Shaping a minibinder against L-xylulose reductase

A phenylalanine near the C-terminal end of L-xylulose reductase, the target, offers its ring from a loop at the binding site. Around it lie other nonpolar side chains, with charged residues farther out. All structures and outcomes here are computed by a model, and none has been tested experimentally.

The target sequence is: MVTGAGKGIGRQISLDLAKNGAFVVAISRSTEDLKSLQEQIQQMGKTCKMIQADLGNVEECKRAATEAAQLDIDLLVNNAGISKMGLLVDLTVEDWDAVLNVNLRAVFIISQIISKGMIKRRKGAIVNISSQASSVGLEKHSSYCASKGALDQLTRVMSLELGKHNIRVNAVNPTVVLTDMGKTAWSDPKRSGPMLAQIPLGRFAEPSDVSEAVLFLLSPKASMINGITLPIDGGFLASKL

The starting binder, 73 residues long, is: GLTQSEVFDIFEEANKGNPNPIDPDDPDFHDAYLFIYLFYRRNPDLTKEELQEFVRDFLEIVGAAAAASSSSR

Structure prediction before any mutation:
Amino acid sequence: MVTGAGKGIGRQISLDLAKNGAFVVAISRSTEDLKSLQEQIQQMGKTCKMIQADLGNVEECKRAATEAAQLDIDLLVNNAGISKMGLLVDLTVEDWDAVLNVNLRAVFIISQIISKGMIKRRKGAIVNISSQASSVGLEKHSSYCASKGALDQLTRVMSLELGKHNIRVNAVNPTVVLTDMGKTAWSDPKRSGPMLAQIPLGRFAEPSDVSEAVLFLLSPKASMINGITLPIDGGFLASKL
Amino acid sequence: GLTQSEVFDIFEEANKGNPNPIDPDDPDFHDAYLFIYLFYRRNPDLTKEELQEFVRDFLEIVGAAAAASSSSR
């Protein structure tokens, strides 16, 4: 099961899971994105299930997770997320709640429902898509940073409680991620050189860099990895200077 | 030098003018802005005009990518 599966990192994770023989249950707010993703998975000769849901809504979270749970979910990726900008003194409670509801409460609801089945089968792995925002503050991003800091702590508590039932729970903290179009546009070293100097590996992350790390954490190869927050940033935040 | 608020205004203005703007409600906006702010902090001798140019170049690369495959983090 992958949330926020219609675009970006969530879409790439869904495609790579399908390619590796997983039956994907994809969750997105966008019916059009889900249809596009389904067509692409079908072109691989694979099958999948698409569930439209607004994860800002409690009943839609419960419905989506309950529907997915009927398929004995072994792998959960909580990737859905939003941001709402505002200075602390100006940000509305409504925008604050909107961010926490998607980035944190939805993760709690979905993980609670899905993990019950994993506990019964004593089989599962969960990856939470966190952010650099969990450990680095930024002006106008109080709700987003708070949501990702809380998600890292929720990941640790989930790892402690679910580990007893043979379930691993980890988070990843990606940096700026490019698509194939972004790779083509930045080939000029005079334009890209100063920006790439910020990243010790000398390139921006691609969706595949995040997806490969997520698939590894979901796999039996990560059998002793539990409760971590893994930076996927090429060393970008190895120094806070 | 520029304050974080002034760097944000440069970033936001350049994003609005980009053919493929990053949605401010997309987590990719946060990551792009953080990258630019730390770039300025590490290069404090940049003028406002120099930073504006780098931000436009960056968003031309990242904005097009974000529109094609936006992240839901």

The binder's second helix lies across the site and reaches that ring, target F236, while its first and third helices add contacts on the flanks. Each trial mutates the running best, initially the starting design, and is compared with it.

What happens when the binder changes D to E at position 25, F to I at 35, F to W at 54 and A to K at 65?

Prediction: The modelled interface deteriorates sharply, leaving no reliable placement. Binder F35 originally sits among target V176, M195, I199, F204 and F236, and isoleucine may fill that hydrophobic patch poorly. The other mutations could also be responsible, including the one at the salt bridge between binder D25 and target K84.

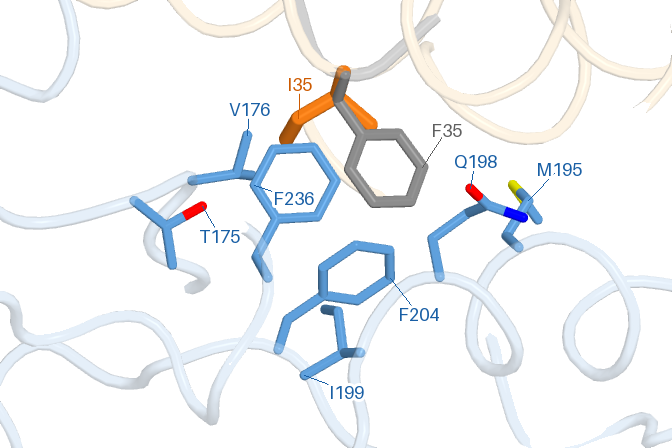
F to I at position 35, overlaid on the earlier pose near target V176, I199, F204 and F236, with the old side chain gray, the new one orange and the target blue. The close-ups each come from a single predicted structure, whose polar contacts are dashed; a bond that most other predictions lack is treated as absent in the text.

How does F to Y at both positions 8 and 58 fare?

Prediction: It scores far below the start, and the model cannot settle on a pose. Binder F8 normally meets target M85 and K140, and binder F58 meets target V176, M195 and F204. Burying a hydroxyl in the latter, nonpolar setting is a plausible cost.

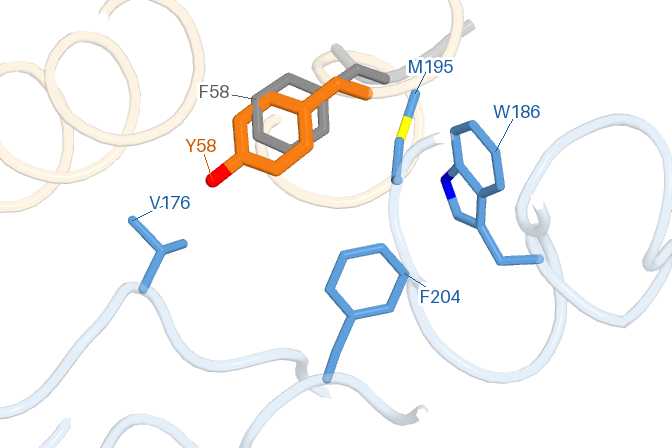
F to Y at position 58, with target V176, W186, M195 and F204.

What about F to M at position 29, F to Q at 58, V to F at 62 and R to M at 73?

Prediction: Binding is predicted to weaken greatly, with no trustworthy complex to inspect. Position 58 again brings a polar group to a greasy surface, but binder F29 also gives up the ring that rests on target M85, so the cause is uncertain.

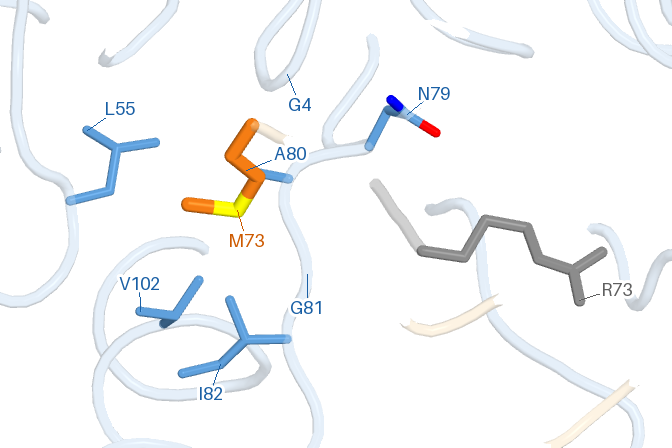
R to M at position 73, overlaid on the earlier pose near target N79, A80, G81 and I82.

Where do Y to S at position 33 and F to K at 35 lead?

Prediction: The pair is expected to hurt badly, and the binder's position becomes uncertain. Serine is probably too short to replace the tyrosine against target L138 and H141, and lysine would carry a charge into the hydrophobic patch.

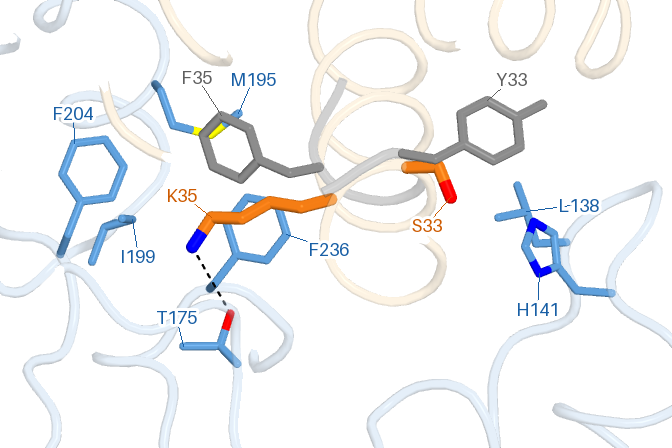
Y to S at position 33 and F to K at 35, with target L138, H141, I199, F204 and F236.

What follows from F to V at position 8, H to A at 30, Y to L at 33 and S to E at 69?

Prediction: The modelled interface improves, and this becomes the running best. In the second helix, A30 keeps the contacts with target H141 and Y144, and L33 keeps the one with target L138. Smaller side chains may let the helix seat more comfortably. Binder V8 only grazes the target, while binder E69 and Q4 gain hydrogen bonds to its backbone. The credit belongs to the set.

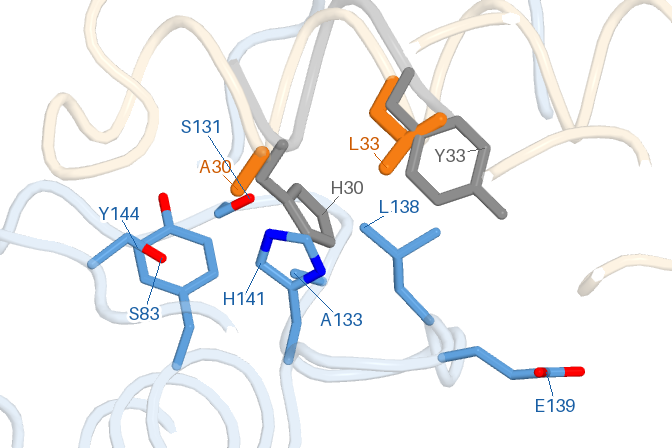
H to A at position 30 and Y to L at 33, with target L138, H141 and Y144.

What if A to H at position 30 and L to Y at 33 restore the original pair?

Prediction: The variant scores far below the running best and has no dependable pose. With V8 and E69 present, the smaller pair therefore matters, although the two positions are not separated. Crowding near target L138, H141 and Y144 is a reasonable inference.

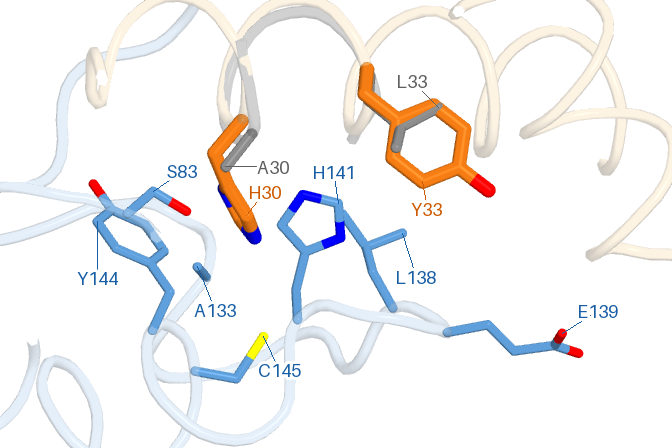
A to H at position 30 and L to Y at 33, with target L138, H141 and Y144.

How do R to K at position 42 and D to W at 57 change things?

Prediction: They are predicted to strengthen binding, and both are carried forward. Binder K42, in the second helix, keeps a hydrogen bond to the backbone of target F236 and bonds to target S239 through the side chain instead of the backbone. In the third helix, position 57 trades a salt bridge with target R191 for broad contact with target W186, R191, S192 and M195. Either change could supply the gain.

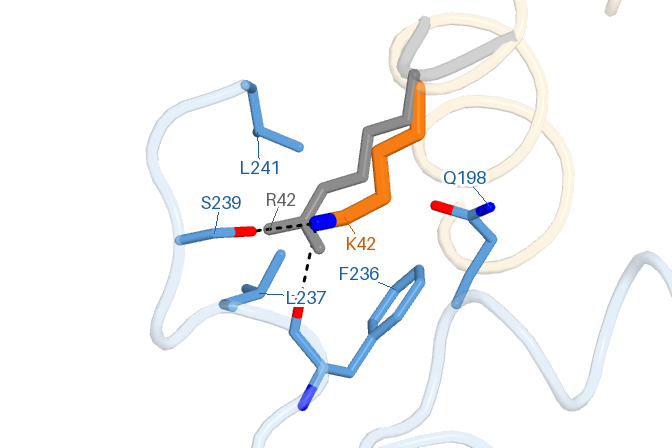
R to K at position 42, with target Q198, F236, S239 and L241.

What comes of F to I at position 54 and S to A at 70?

Prediction: The design scores above the running best and replaces it. Binder I54 stays against target M195 but leaves P194, and position 70 has no lasting contact before or after. Binder R73 newly touches target R11. Alanine may favor the third helix, but the contacts do not clearly explain the gain.

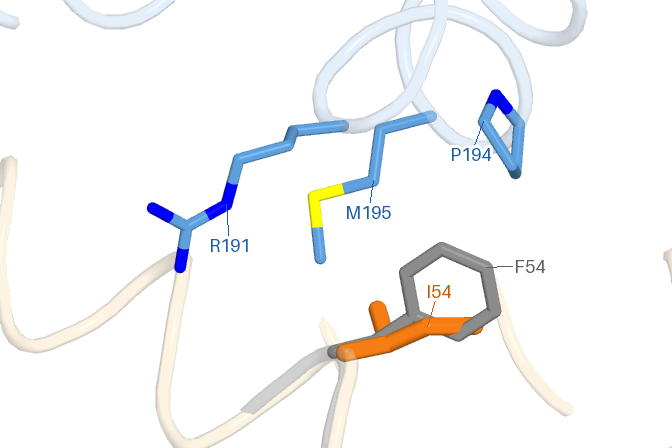
F to I at position 54, with target R191, P194 and M195.

What is the effect of F to M at position 39, A to F at 64, A to V at 65 and R to K at 73?

Prediction: The modelled interface deteriorates. Binder M39 leaves target P194 and reaches F236, binder V65 meets target T179, and binder K73 preserves a salt bridge with target D33. Binder F64 finds no steady partner, so its ring may be needlessly exposed. No single cause stands out.

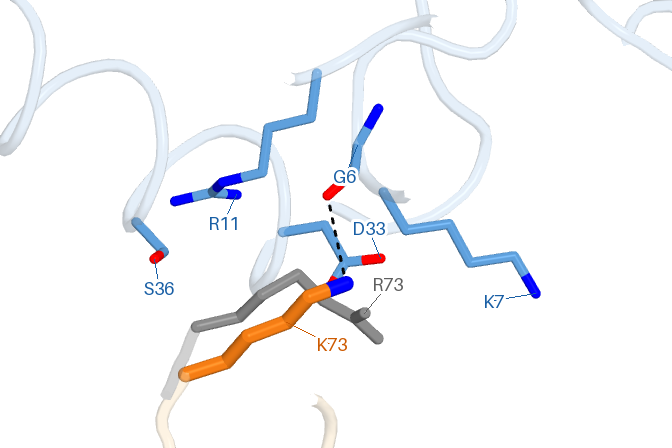
R to K at position 73, with target G6, K7, R11 and D33.

How does the binder respond to V to I at position 7, P to K at 19, F to Y at 29 and W to G at 57?

Prediction: It scores about level with the running best, which stays. Positions 7 and 19 make no regular target contact, and binder Y29 retains target M85 while adding H141. Glycine gives up the tryptophan's contacts with target R191 and S192, suggesting that they are dispensable or offset elsewhere.

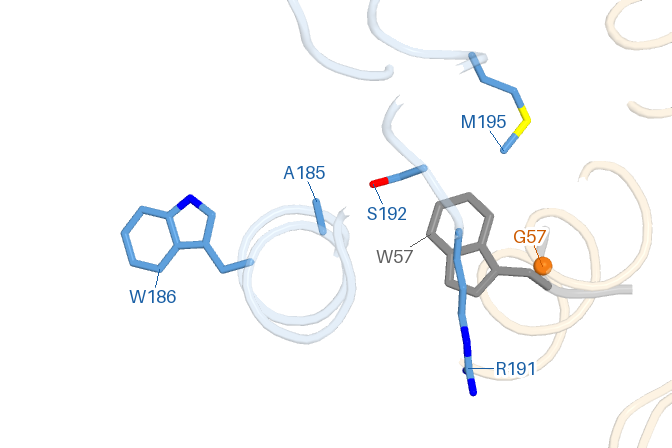
W to G at position 57, with target W186, R191, S192 and M195.

And I to M at position 36 with W to A at 57?

Prediction: Binding is expected to be essentially unchanged, and neither mutation is kept. Position 36 only brushes target M195 either way, while binder A57 still touches target R191. This strengthens the inference that position 57 needs no large ring.

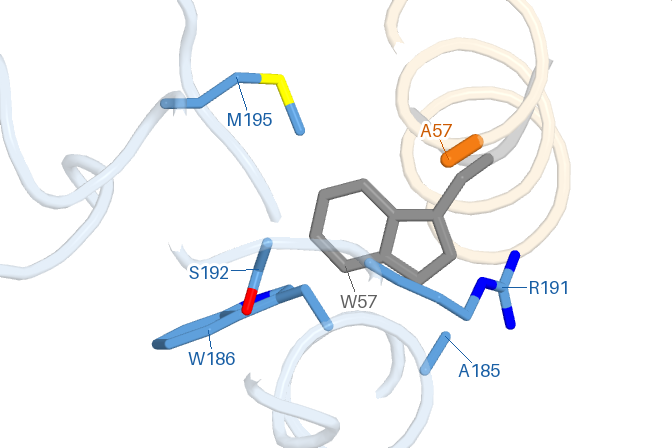
W to A at position 57, with target W186, R191, S192 and M195.

What do Q to E at position 4 and D to R at 26 do?

Prediction: Together they are expected to hurt. In the first helix, binder E4 loses the hydrogen bond to the backbone of target G137 and places a negative charge by target E139. In the following loop, binder R26 turns a salt bridge with target K7 into a meeting of positive charges. Repulsion at either site could explain the result.

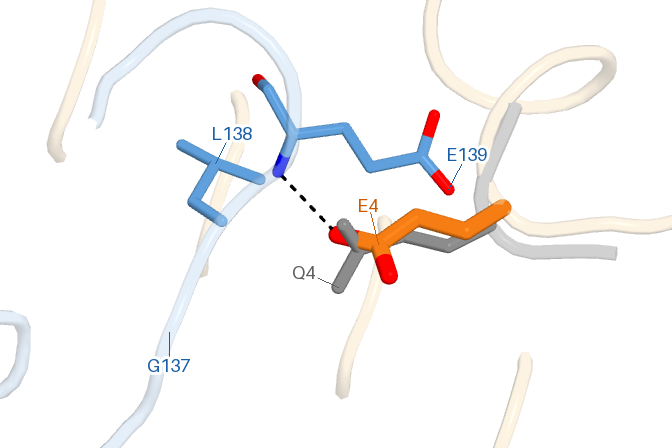
Q to E at position 4, with target G137, L138 and E139.

What about Q to I at position 4 with P to G at 27?

Prediction: Binding is predicted to weaken. Isoleucine still touches target E139, but its side chain cannot form glutamine's hydrogen bonds. At the start of the second helix, glycine barely reaches target G81, I82 and Y144, where proline fits snugly, and may also loosen the binder's backbone.

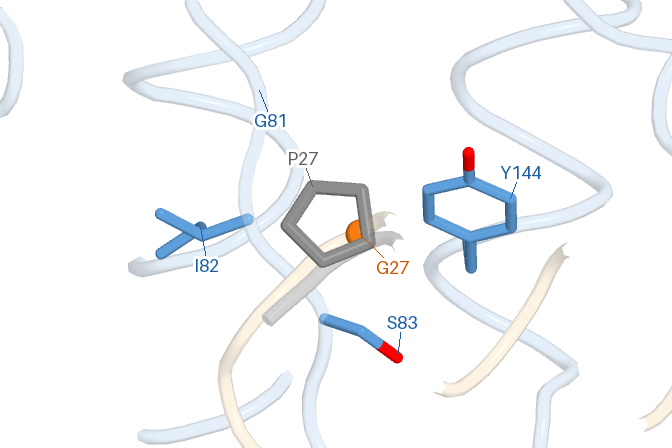
P to G at position 27, with target G81, I82, S83 and Y144.

What results from D to R at position 25, E to M at 60, I to P at 61 and V to A at 62?

Prediction: The modelled interface deteriorates severely. Binder R25 keeps its backbone hydrogen bond with target S83, but now faces a like charge on target K84. Binder P61 loses contact with target A185 and may kink the third helix, while binder A62 leaves target L178. These costs may add up.

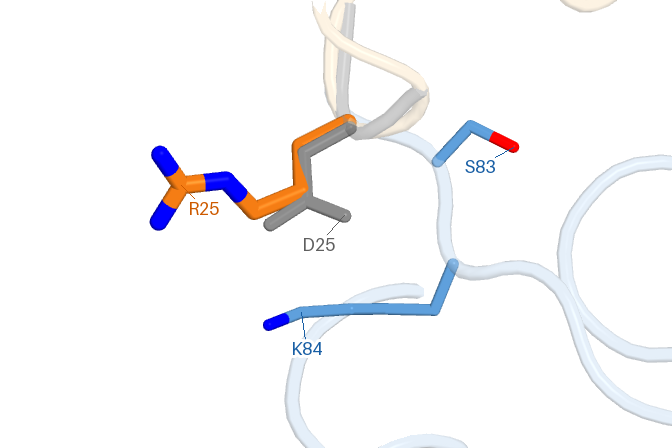
D to R at position 25, with target S83 and K84.

How do A to E at position 30 and I to A at 61 compare?

Prediction: They score below the running best. Binder E30 gains a hydrogen bond to target H141, yet neighboring binder D31 loses its bond to target Y144. Extra bulk or charge may disturb this corner, although the shift of position 61 from target A185 to W186 could contribute too.

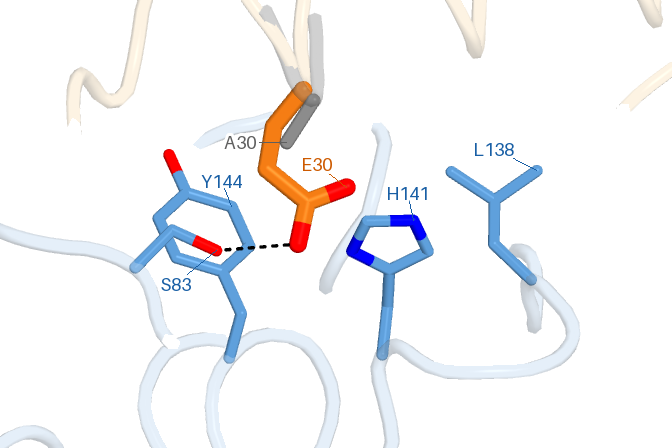
A to E at position 30, with target S83, L138, H141 and Y144.

What follows V to I at position 8 and A to M at 32?

Prediction: The modelled interface is about as good as before, and the running best stands. Binder I8 reaches target L138 and E139, but binder S5 loses a hydrogen bond to that glutamate, perhaps cancelling any benefit. Position 32 hardly meets target V176 with either side chain.

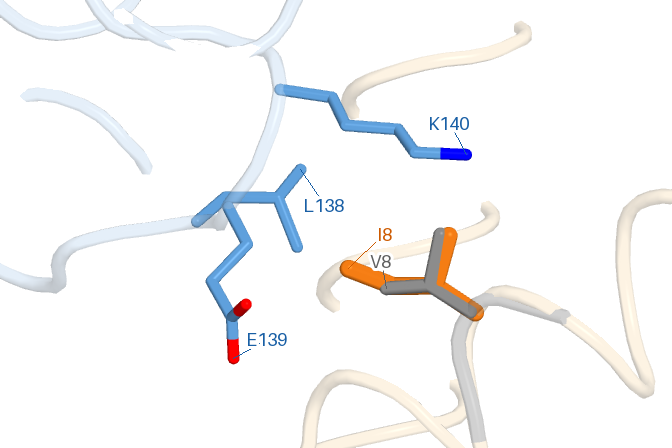
V to I at position 8, with target L138, E139 and K140.

Where do W to F at position 57 and R to E at 73 take the design?

Prediction: They are predicted to weaken binding. Binder F57 retains target R191 and S192 and adds W186 and M195. Binder E73 replaces the salt bridge to target D33 with a like-charge pairing, and binder D26 loses its bridge to target K7. Given the tolerance seen at 57, the charge reversal is the likelier cause.

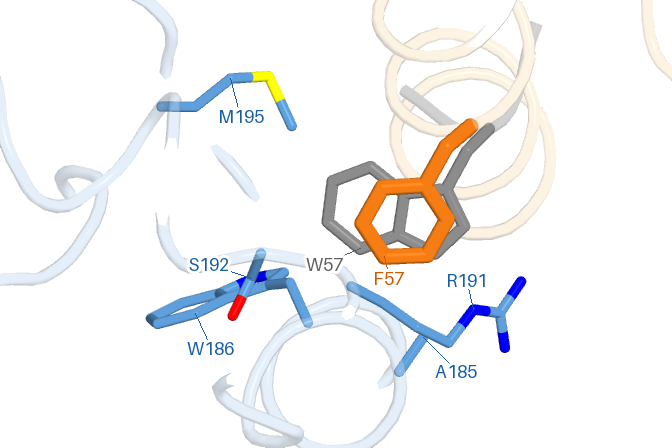
W to F at position 57, with target W186, R191, S192 and M195.

What happens with F to L at position 29, A to L at 30, L to V at 38 and A to V at 65?

Prediction: The set is expected to hurt. Binder L29 lets go of target M85, whereas binder V38 holds on to target F236 and L237. Binder L30 adds contact with target L138, but binder D31 loses its hydrogen bonds to target S131 and Y144. This again suggests limited room at 30, without isolating it.

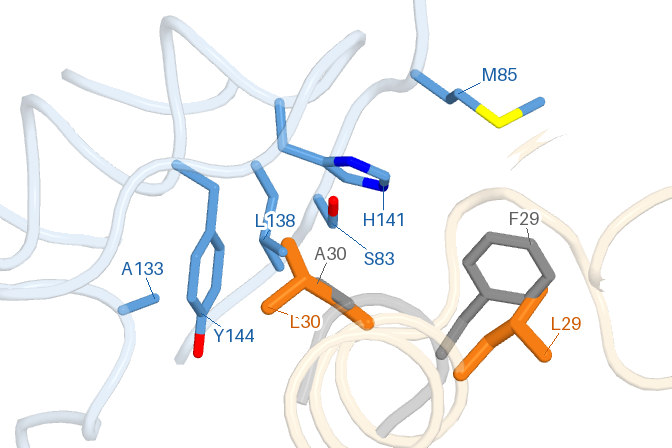
F to L at position 29 and A to L at 30, with target M85, L138, H141 and Y144.

The overall best comes from the eighth trial and scores far above the start, with a confidently modelled interface. It carries V8, A30, L33, K42, I54, W57, E69 and A70.

Its sequence is: GLTQSEVVDIFEEANKGNPNPIDPDDPDFADALLFIYLFYRKNPDLTKEELQEIVRWFLEIVGAAAAAEASSR

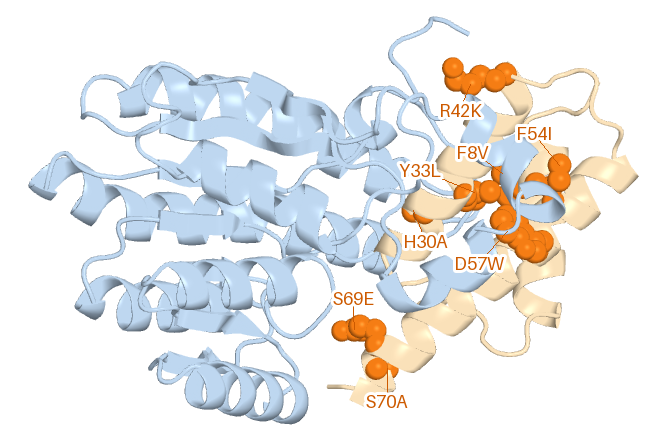
The whole final complex, with the target pale blue, the binder pale orange and side chains that differ from the start as orange spheres.

The predictions favor a hydrophobic center, with binder F35 and F58 against target V176 and F204, and binder F35 and L38 against target F236. Nearby, they favor proline at binder position 27, a small side chain at 30 and leucine at 33, leaving binder D31 to hydrogen bond with target S131 and Y144. Binder position 29 suits a ring against target M85, while 57 tolerates several sizes.

Around the edges, the favored design uses binder Q4 and K42 to bond to the target's backbone, and matches charges: binder D25 with target K84, binder D26 with target K7, and binder R73 with target D33. Since the mutations always come in groups, the cautions are inferences: avoid polar groups at 35 and 58, bulk at 30, proline within the third helix, and charge reversals at those salt bridges.